# Side-chain changes in a nanobody against a YbjN domain-containing protein

The target is a YbjN domain-containing protein from Cupriavidus.

Target sequence: MNQYAEQFKDFLEKALADPELAAVAQPGQDFEADSFRCFALQTVYGTVLIDTSYGFVNSRFVSIVTFSWLRKLGEGDLQKAVVLTVYLNQHGAMTIDSDGSFQWAFGRDDAQDKELAWRVLGHLFMGIEAQLSRLTTSF

Starting nanobody, numbered sequentially along the chain: DVQLQASGGGSVQAGGSLRLSCVASQNISTFLLLGWYRQVPGSQRERVALILGGYIDYAGSVEGRFTISRDNAKNSIYLQMNNLKPEDSAVYYCRALNDDPYWGQGTQVTVSS

Here is the predicted structure of the unmutated complex.
């Protein structure tokens, strides 16, 4: 896990210690599975895996934090669906927009971090709900 | 800039019901969080009920008695409060979050024995 992804993980874990946020999401056990490193959130929708990589947004180097919802489809079958992507720059700022508008700083103020954690969870849960809607048969 | 207008508070005897309403000045269909908090003097605001990305969460003290709902066409959220108890007496605030957090003006709920 790179330095900026580690700072994001620390921000999120600290914010989730708040009892209000803990009611809907808690840090899971960190683990390394074969060829990648990730950590988990245990949410009211089940397990969400968070893994990190690198990329470029508008020719600038960024860390990419990918949230994948784990869903069991049947005996032994496990689906991993990406439900949120967050981009981090080197200044401790984040965005969910791939256009590079890094408008949300983290790790600087506890009250602001709590609101940002709600924003992250809100986007995450909307992403999971969109996956659930795609599974609903419509006639 | 979002304005939230809360209403529906009042006085009721224990065991009674009230319905709170909160009207937003903008479309709420894409809001990340909609909810109700309450506060008694000298205490922090406490969560009552939230809609977070489609998931509904209640504080344990109100589960089974209170129901949060939304009407996107009316830009409104509601809190149906049944079987009210004196300890439910508080100022109730609606809250919304899109890119920024917003709070409504409070509405007083008073439950007498």
């Amino acid at each position: 896990m790179n330095q900026y992804a580690e700072q994001f993980k620390d921000f999120l874990e600290k914010a989730l210690a708040d009892p209000e946020l803990a009611a809907v999401a808690q840090p899971g056990q960190d683990f390394e599975a074969d060829s990648f490193r990730c950590f988990a959130l245990q949410t009211v929708y089940g397990t969400v895996l968070i893994d990190t990589s690198y990329g470029f947004v508008n020719s600038r180097f960024v860390s990419i934090v990918t949230f994948s919802w784990l869903r069991k489809l049947g005996e032994g079958d496990l689906q991993k669906a990406v439900v949120l992507t967050v981009y981090l720059n080197q200044h401790g700022a984040m965005t969910i927009d791939s256009d590079g508008s890094f408008q949300w700083a983290f790790g600087r103020d506890d009250a602001q971090d709590k609101e940002l954690a709600w924003r992250v969870l809100g986007h995450l849960f909307m992403g999971i709900e969109a996956q659930l809607s795609r599974l609903t048969t419509s006639f | 800039d979002v304005q939230l207008q809360a209403s529906g508070g009042g006085s009721v005897q224990a065991g009674g019901s009230l319905r709170l309403s909160c009207v937003a000045s903008q479309n709420i269909s894409t809001f990340l969080l909609l909810g109700w908090y309450r506060q008694v003097p000298g205490s922090q605001r406490e969560r009552v009920a939230l809609i977070l990305g489609g998931y509904i969460d209640y504080a344990g003290s109100v589960e089974g008695r209170f129901t949060i709902s939304r009407d996107n066409a009316k830009n409104s959220i509601y809190l149906q409060m049944n079987n009210l108890k004196p300890e439910d007496s508080a100022v109730y605030y609606c809250r919304a979050l899109n890119d920024d957090p917003y709070w409504g003006q409070g509405t007083q709920v008073t439950v007498s024995s």

All structures and binding outcomes here were computed, not measured.

## 1. L32R

Relative to the starting design, the L32R mutant was predicted to bind far worse. In the binder's CDR1, L32 had rested against target helix residues R119, G122, H123 and M126. The mutant had no reliable pose, but placing a positive charge beside the target's R119 plausibly spoiled a hydrophobic fit.

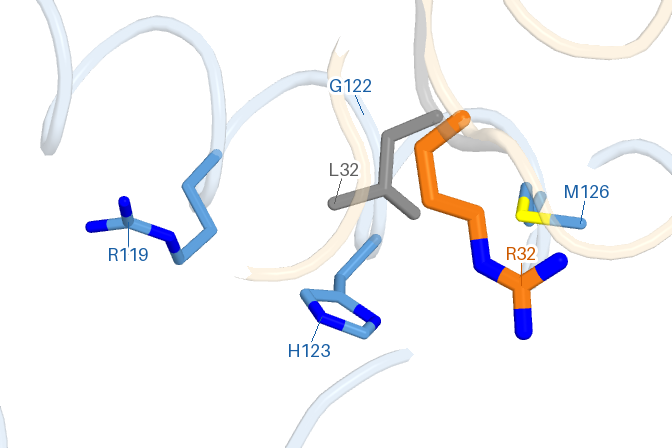
L32R laid onto the earlier pose near target R119, G122, H123 and M126, with the old side chain gray, the new one orange and the target blue. Dashes in these pictures mark polar contacts in a single prediction; the discussion ignores those that don't recur across predictions.

## 2. L33Y and G53R

The predicted effect of L33Y with G53R was highly unfavorable for binding. Binder L33 had touched the target's W118, while G53 in CDR2 had only grazed the surface around target F125 and M126. Either larger side chain might have caused crowding, but no dependable pose emerged.

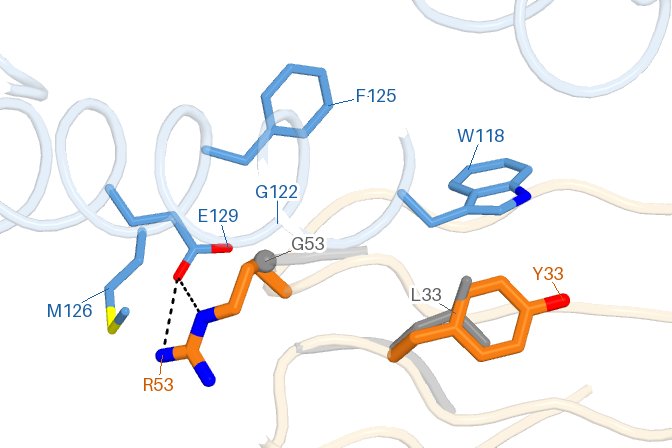
G53R and L33Y with target W118, G122, F125, M126 and E129.

## 3. G54S and P101T

Next to the starting design, the G54S and P101T mutant was predicted to bind better. Binder G54 had scarcely reached the target, whereas serine formed backbone and side-chain hydrogen bonds with target E129. In CDR3, threonine kept proline's contact with target E115 and added a hydrogen bond, although binder L32 lost target M126.

Small hydroxyl side chains suit exposed carboxylates, so either change could have helped. Both were carried forward.

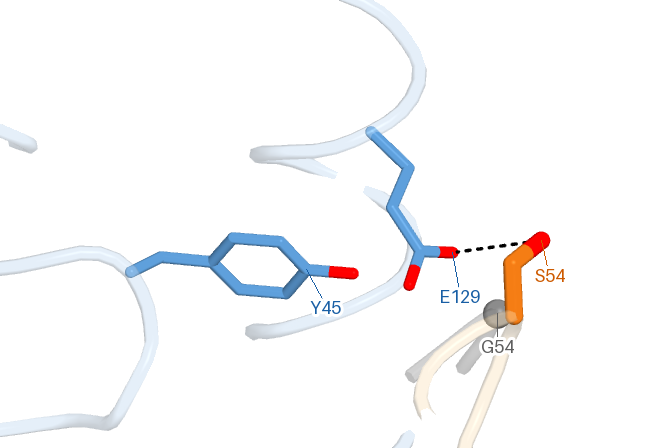
G54S with target Y45 and E129.

## 4. G53K, Y55R and D100Y

Engineered into the best design so far, G53K, Y55R and D100Y greatly weakened predicted binding. Binder Y55 had covered target V24, V44 and F125, while G53 and D100 made only marginal contact. Trading a ring for a charge on that nonpolar patch may have been costly, though the mutant could not be placed reliably.

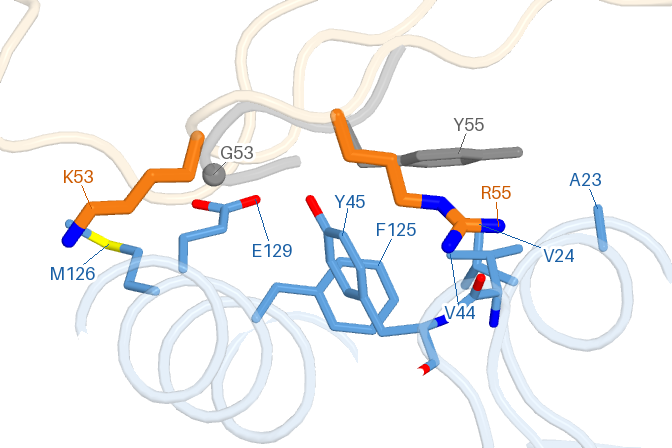
Y55R and G53K laid onto the earlier pose near target A23, V24, V44, Y45, F125, M126 and E129.

## 5. L50W, D57M and R95Y

With L50W, D57M and R95Y, predicted binding suffered severely. In the binder, L50 had leaned on target W118, D57 had brushed target A23, and R95 had paired with target E115. Tyrosine could not form that salt bridge, and tryptophan may have been too bulky. With no trustworthy pose, the cause stayed open.

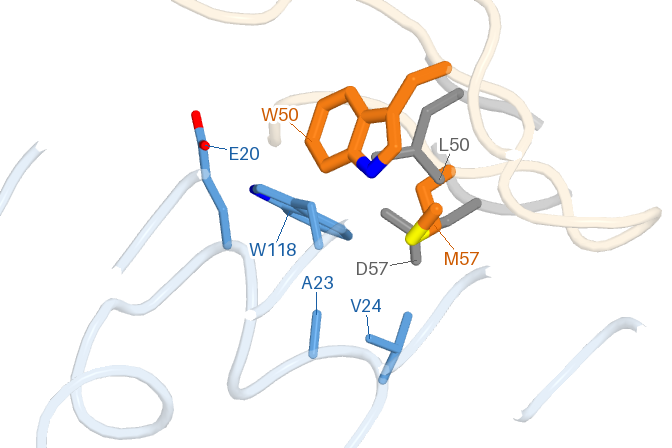
L50W and D57M with target E20, A23, V24 and W118.

## 6. L32I, L33Y and T101N

When L32I, L33Y and T101N were made, the binder was expected to bind far worse, and its pose was uncertain. The changes replaced both CDR1 leucines lying against the target's W118–H123 stretch, plus the threonine bonded to target E115. L33Y had now appeared in two heavy losses, though never alone.

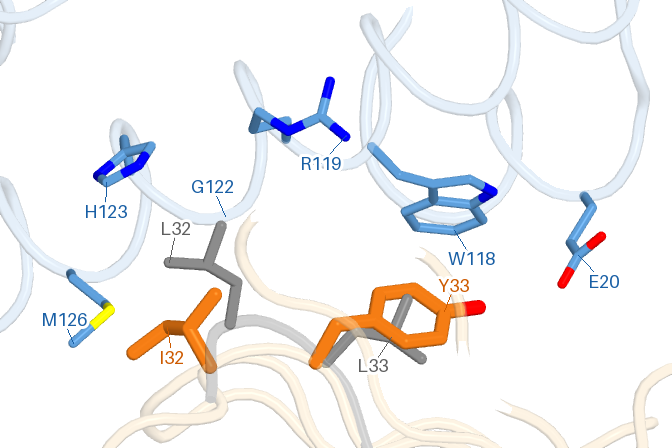
L32I and L33Y laid onto the earlier pose near target E20, W118, R119, G122, H123 and M126.

## 7. G53A

Relative to the best design so far, the G53A mutant was predicted to bind far better. Where glycine had hardly touched the target, alanine's methyl group settled against F125 and M126. Binder L32 regained target M126 and binder L52 regained target V24, while the salt bridge from binder R95 to target E115 disappeared.

The methyl likely filled a small hydrophobic gap and may also have steadied CDR2. G53A was carried forward.

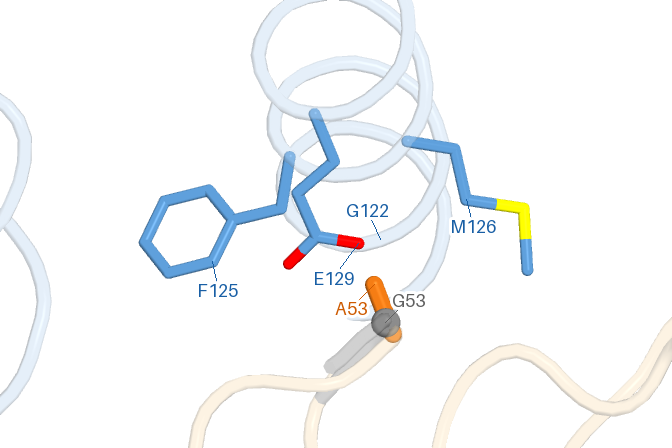
G53A with target G122, F125, M126 and E129.

## 8. L52M and L97E

The computed effect of L52M with L97E was strongly unfavorable for binding. Binder L52 had spanned target V24, W118, L121, G122 and F125, and methionine lost V24 and G122. In CDR3, glutamate gave up leucine's contact with target W118 and paired with R119, but also sat near the like-charged E115. Poorer packing and repulsion probably outweighed the new salt bridge.

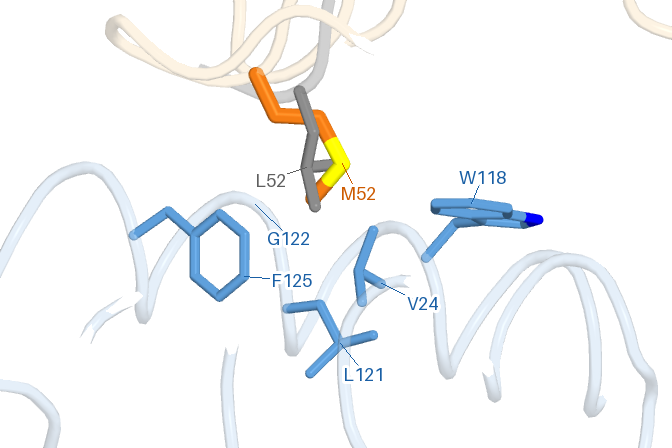
L52M with target V24, W118, L121, G122 and F125.

## 9. L32V, L52V and L97N

Next to the best design so far, the L32V, L52V and L97N mutant was predicted to bind far worse. Binder V32 lost target R119, V52 kept only target W118 and F125, and N97 no longer lay against W118. Binder Y37 also let go of target E20.

Binder R47 and R95 gained salt bridges to target E20 and E115, which apparently could not replace the lost leucine packing.

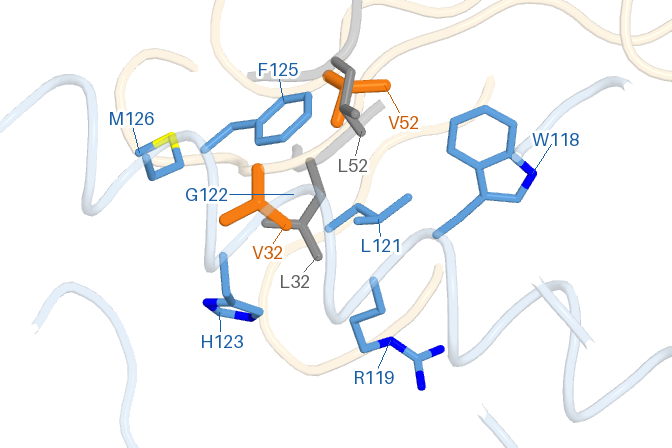
L52V and L32V with target W118, R119, L121, G122, H123, F125 and M126.

## 10. L33H

Engineered into the best design so far, L33H sharply weakened predicted binding. Histidine still touched target W118, while binder L32 lost target R119 and binder R95 regained target E115. These small shifts did not explain so large a drop. A polar ring may simply fit beside W118 less well than leucine.

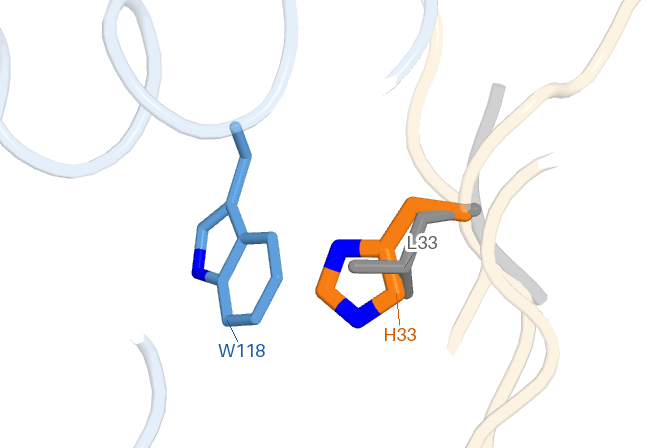
L33H with target W118.

## 11. T101H

With T101H, predicted binding was essentially unaffected. Threonine had hydrogen-bonded to target E115, and histidine lay against that residue and bonded to its backbone. One polar contact seemed to stand in for another, and threonine was retained.

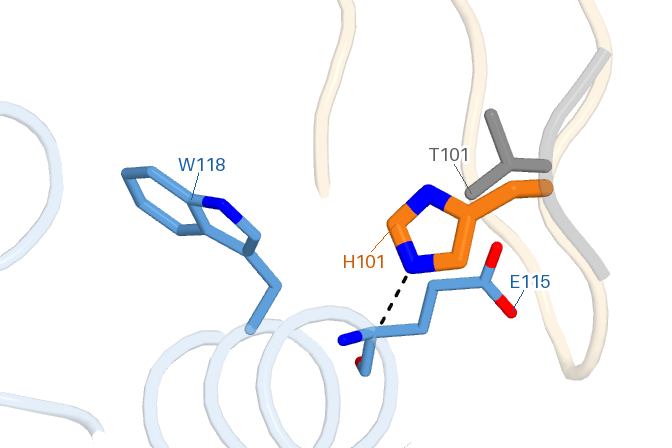
T101H with target E115 and W118.

## 12. F31Y and Y55S

When F31Y and Y55S were made, the binder was expected to bind worse. Binder position 31, in CDR1, only skimmed target M126 with either ring. Serine at 55 kept target F125 but lost V24 and V44, making the missing ring the likelier cause.

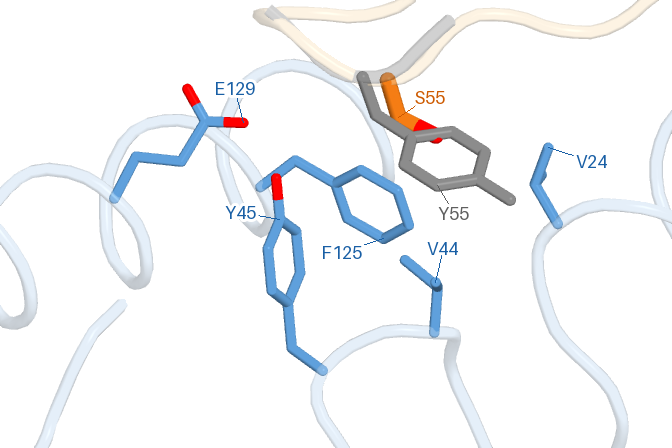
Y55S with target V24, V44, Y45, F125 and E129.

## 13. I28V, L50F and D57N

Relative to the best design so far, the I28V, L50F and D57N mutant was predicted to bind better. Binder L50 had touched only target W118, whereas phenylalanine also reached E20 and V24, bridging two helical segments. Binder position 28 made no steady contact before or after, and 57 still just brushed target A23.

The ring's wider coverage was the most visible explanation, though it was not tested alone. All three changes were carried forward.

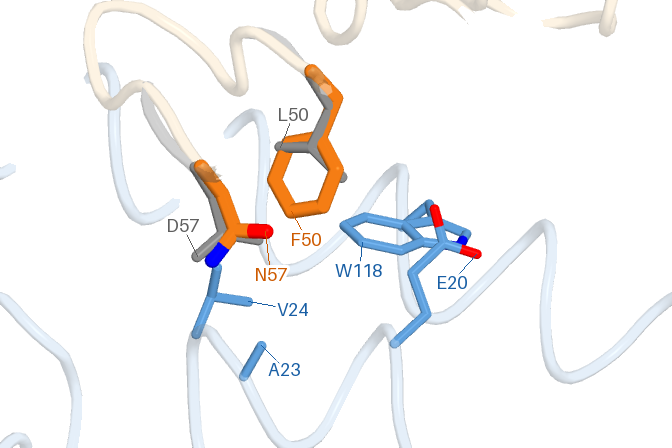
L50F and D57N with target E20, A23, V24 and W118.

## 14. L52V and Y55K

The modelled effect of L52V with Y55K was highly unfavorable for binding. Valine again lost target V24, L121 and G122. Lysine touched target V44 and Y45 but gave up tyrosine's contacts with V24 and F125. Binder S54 gained a hydrogen bond to target Y45 but lost its backbone bond to E129. Shrinking the hydrophobic center of CDR2 likely did the damage.

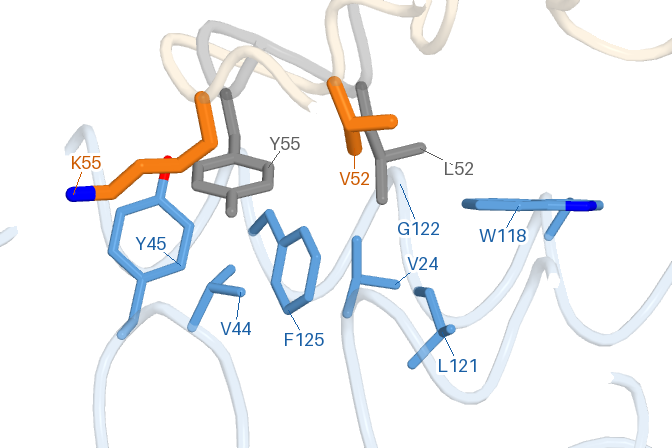
L52V and Y55K with target V24, V44, Y45, W118, L121, G122 and F125.

## 15. F31M, L33I and A53V

Next to the best design so far, the F31M, L33I and A53V mutant was predicted to bind worse. Binder M31 lost its faint contact with target M126, and I33 stayed on target W118. Valine at 53 added target G122 and E129, yet binder F50, L52 and L97 lost target E20, G122 and R119, respectively. The larger side chain may have nudged its neighbors away.

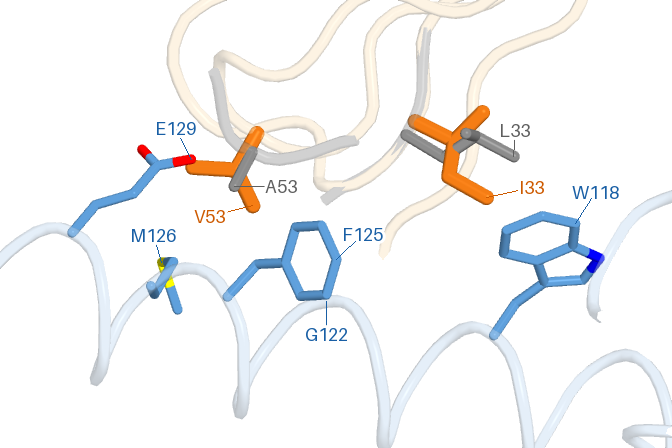
A53V and L33I with target W118, G122, F125, M126 and E129.

## 16. F50L, A53G and Y55F

Engineered into the best design so far, F50L, A53G and Y55F weakened predicted binding. Leucine at 50 lost target E20 and V24, and glycine at 53 no longer sat against target F125 and M126. Phenylalanine at 55 matched tyrosine's packing, so the two reversions were the likelier cause.

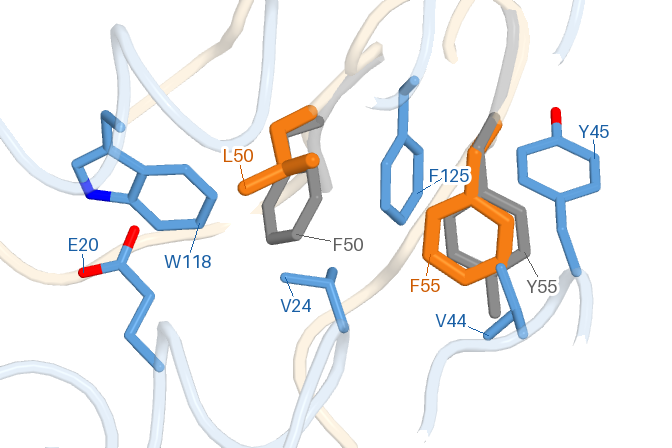
Y55F and F50L with target E20, V24, V44, Y45, W118 and F125.

## The resulting design

The best design overall was mutant 13, carrying I28V, L50F, G53A, G54S, D57N and P101T. It had a confidently modelled interface and was predicted to bind far better than the starting nanobody.

Final sequence: DVQLQASGGGSVQAGGSLRLSCVASQNVSTFLLLGWYRQVPGSQRERVAFILASYINYAGSVEGRFTISRDNAKNSIYLQMNNLKPEDSAVYYCRALNDDTYWGQGTQVTVSS

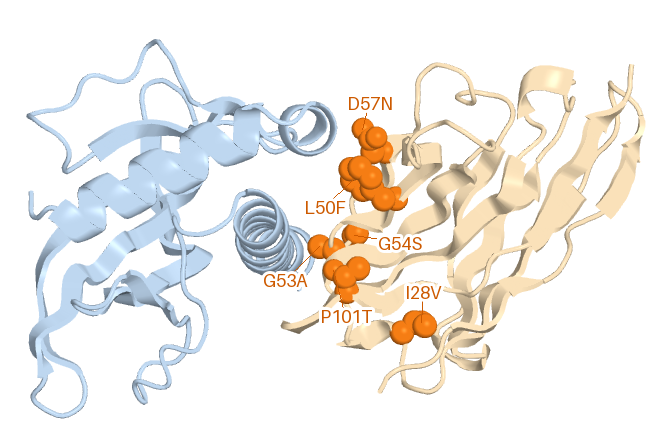
The final complex, with the target pale blue, the binder pale orange and the side chains that differ from the start as orange spheres.

## What this target wants from a binder

The predictions favored close hydrophobic packing along the target helix from W118 to M126 and across to V24 and V44. On the binder, that meant leucines at 32, 33, 52 and 97, phenylalanine at 50, an aromatic ring at 55, and alanine at 53 against target F125 and M126.

Around this core, they favored polar partners for the target's glutamates: binder S54 for E129, and threonine or histidine at 101 for E115. Binder Y37 also bonded to target E20, and binder N98 and D99 made backbone hydrogen bonds with target R119. Binder R95 paired with target E115 in the final model, but that bridge did not track with predicted gains.

The predictions argued against charged or polar replacements in the core, shortening its leucines, and going larger than alanine at 53 or phenylalanine at 50. The evidence was firmest for L32R, L33H and G53A, each tested alone, while the other core preferences were inferred from combined changes.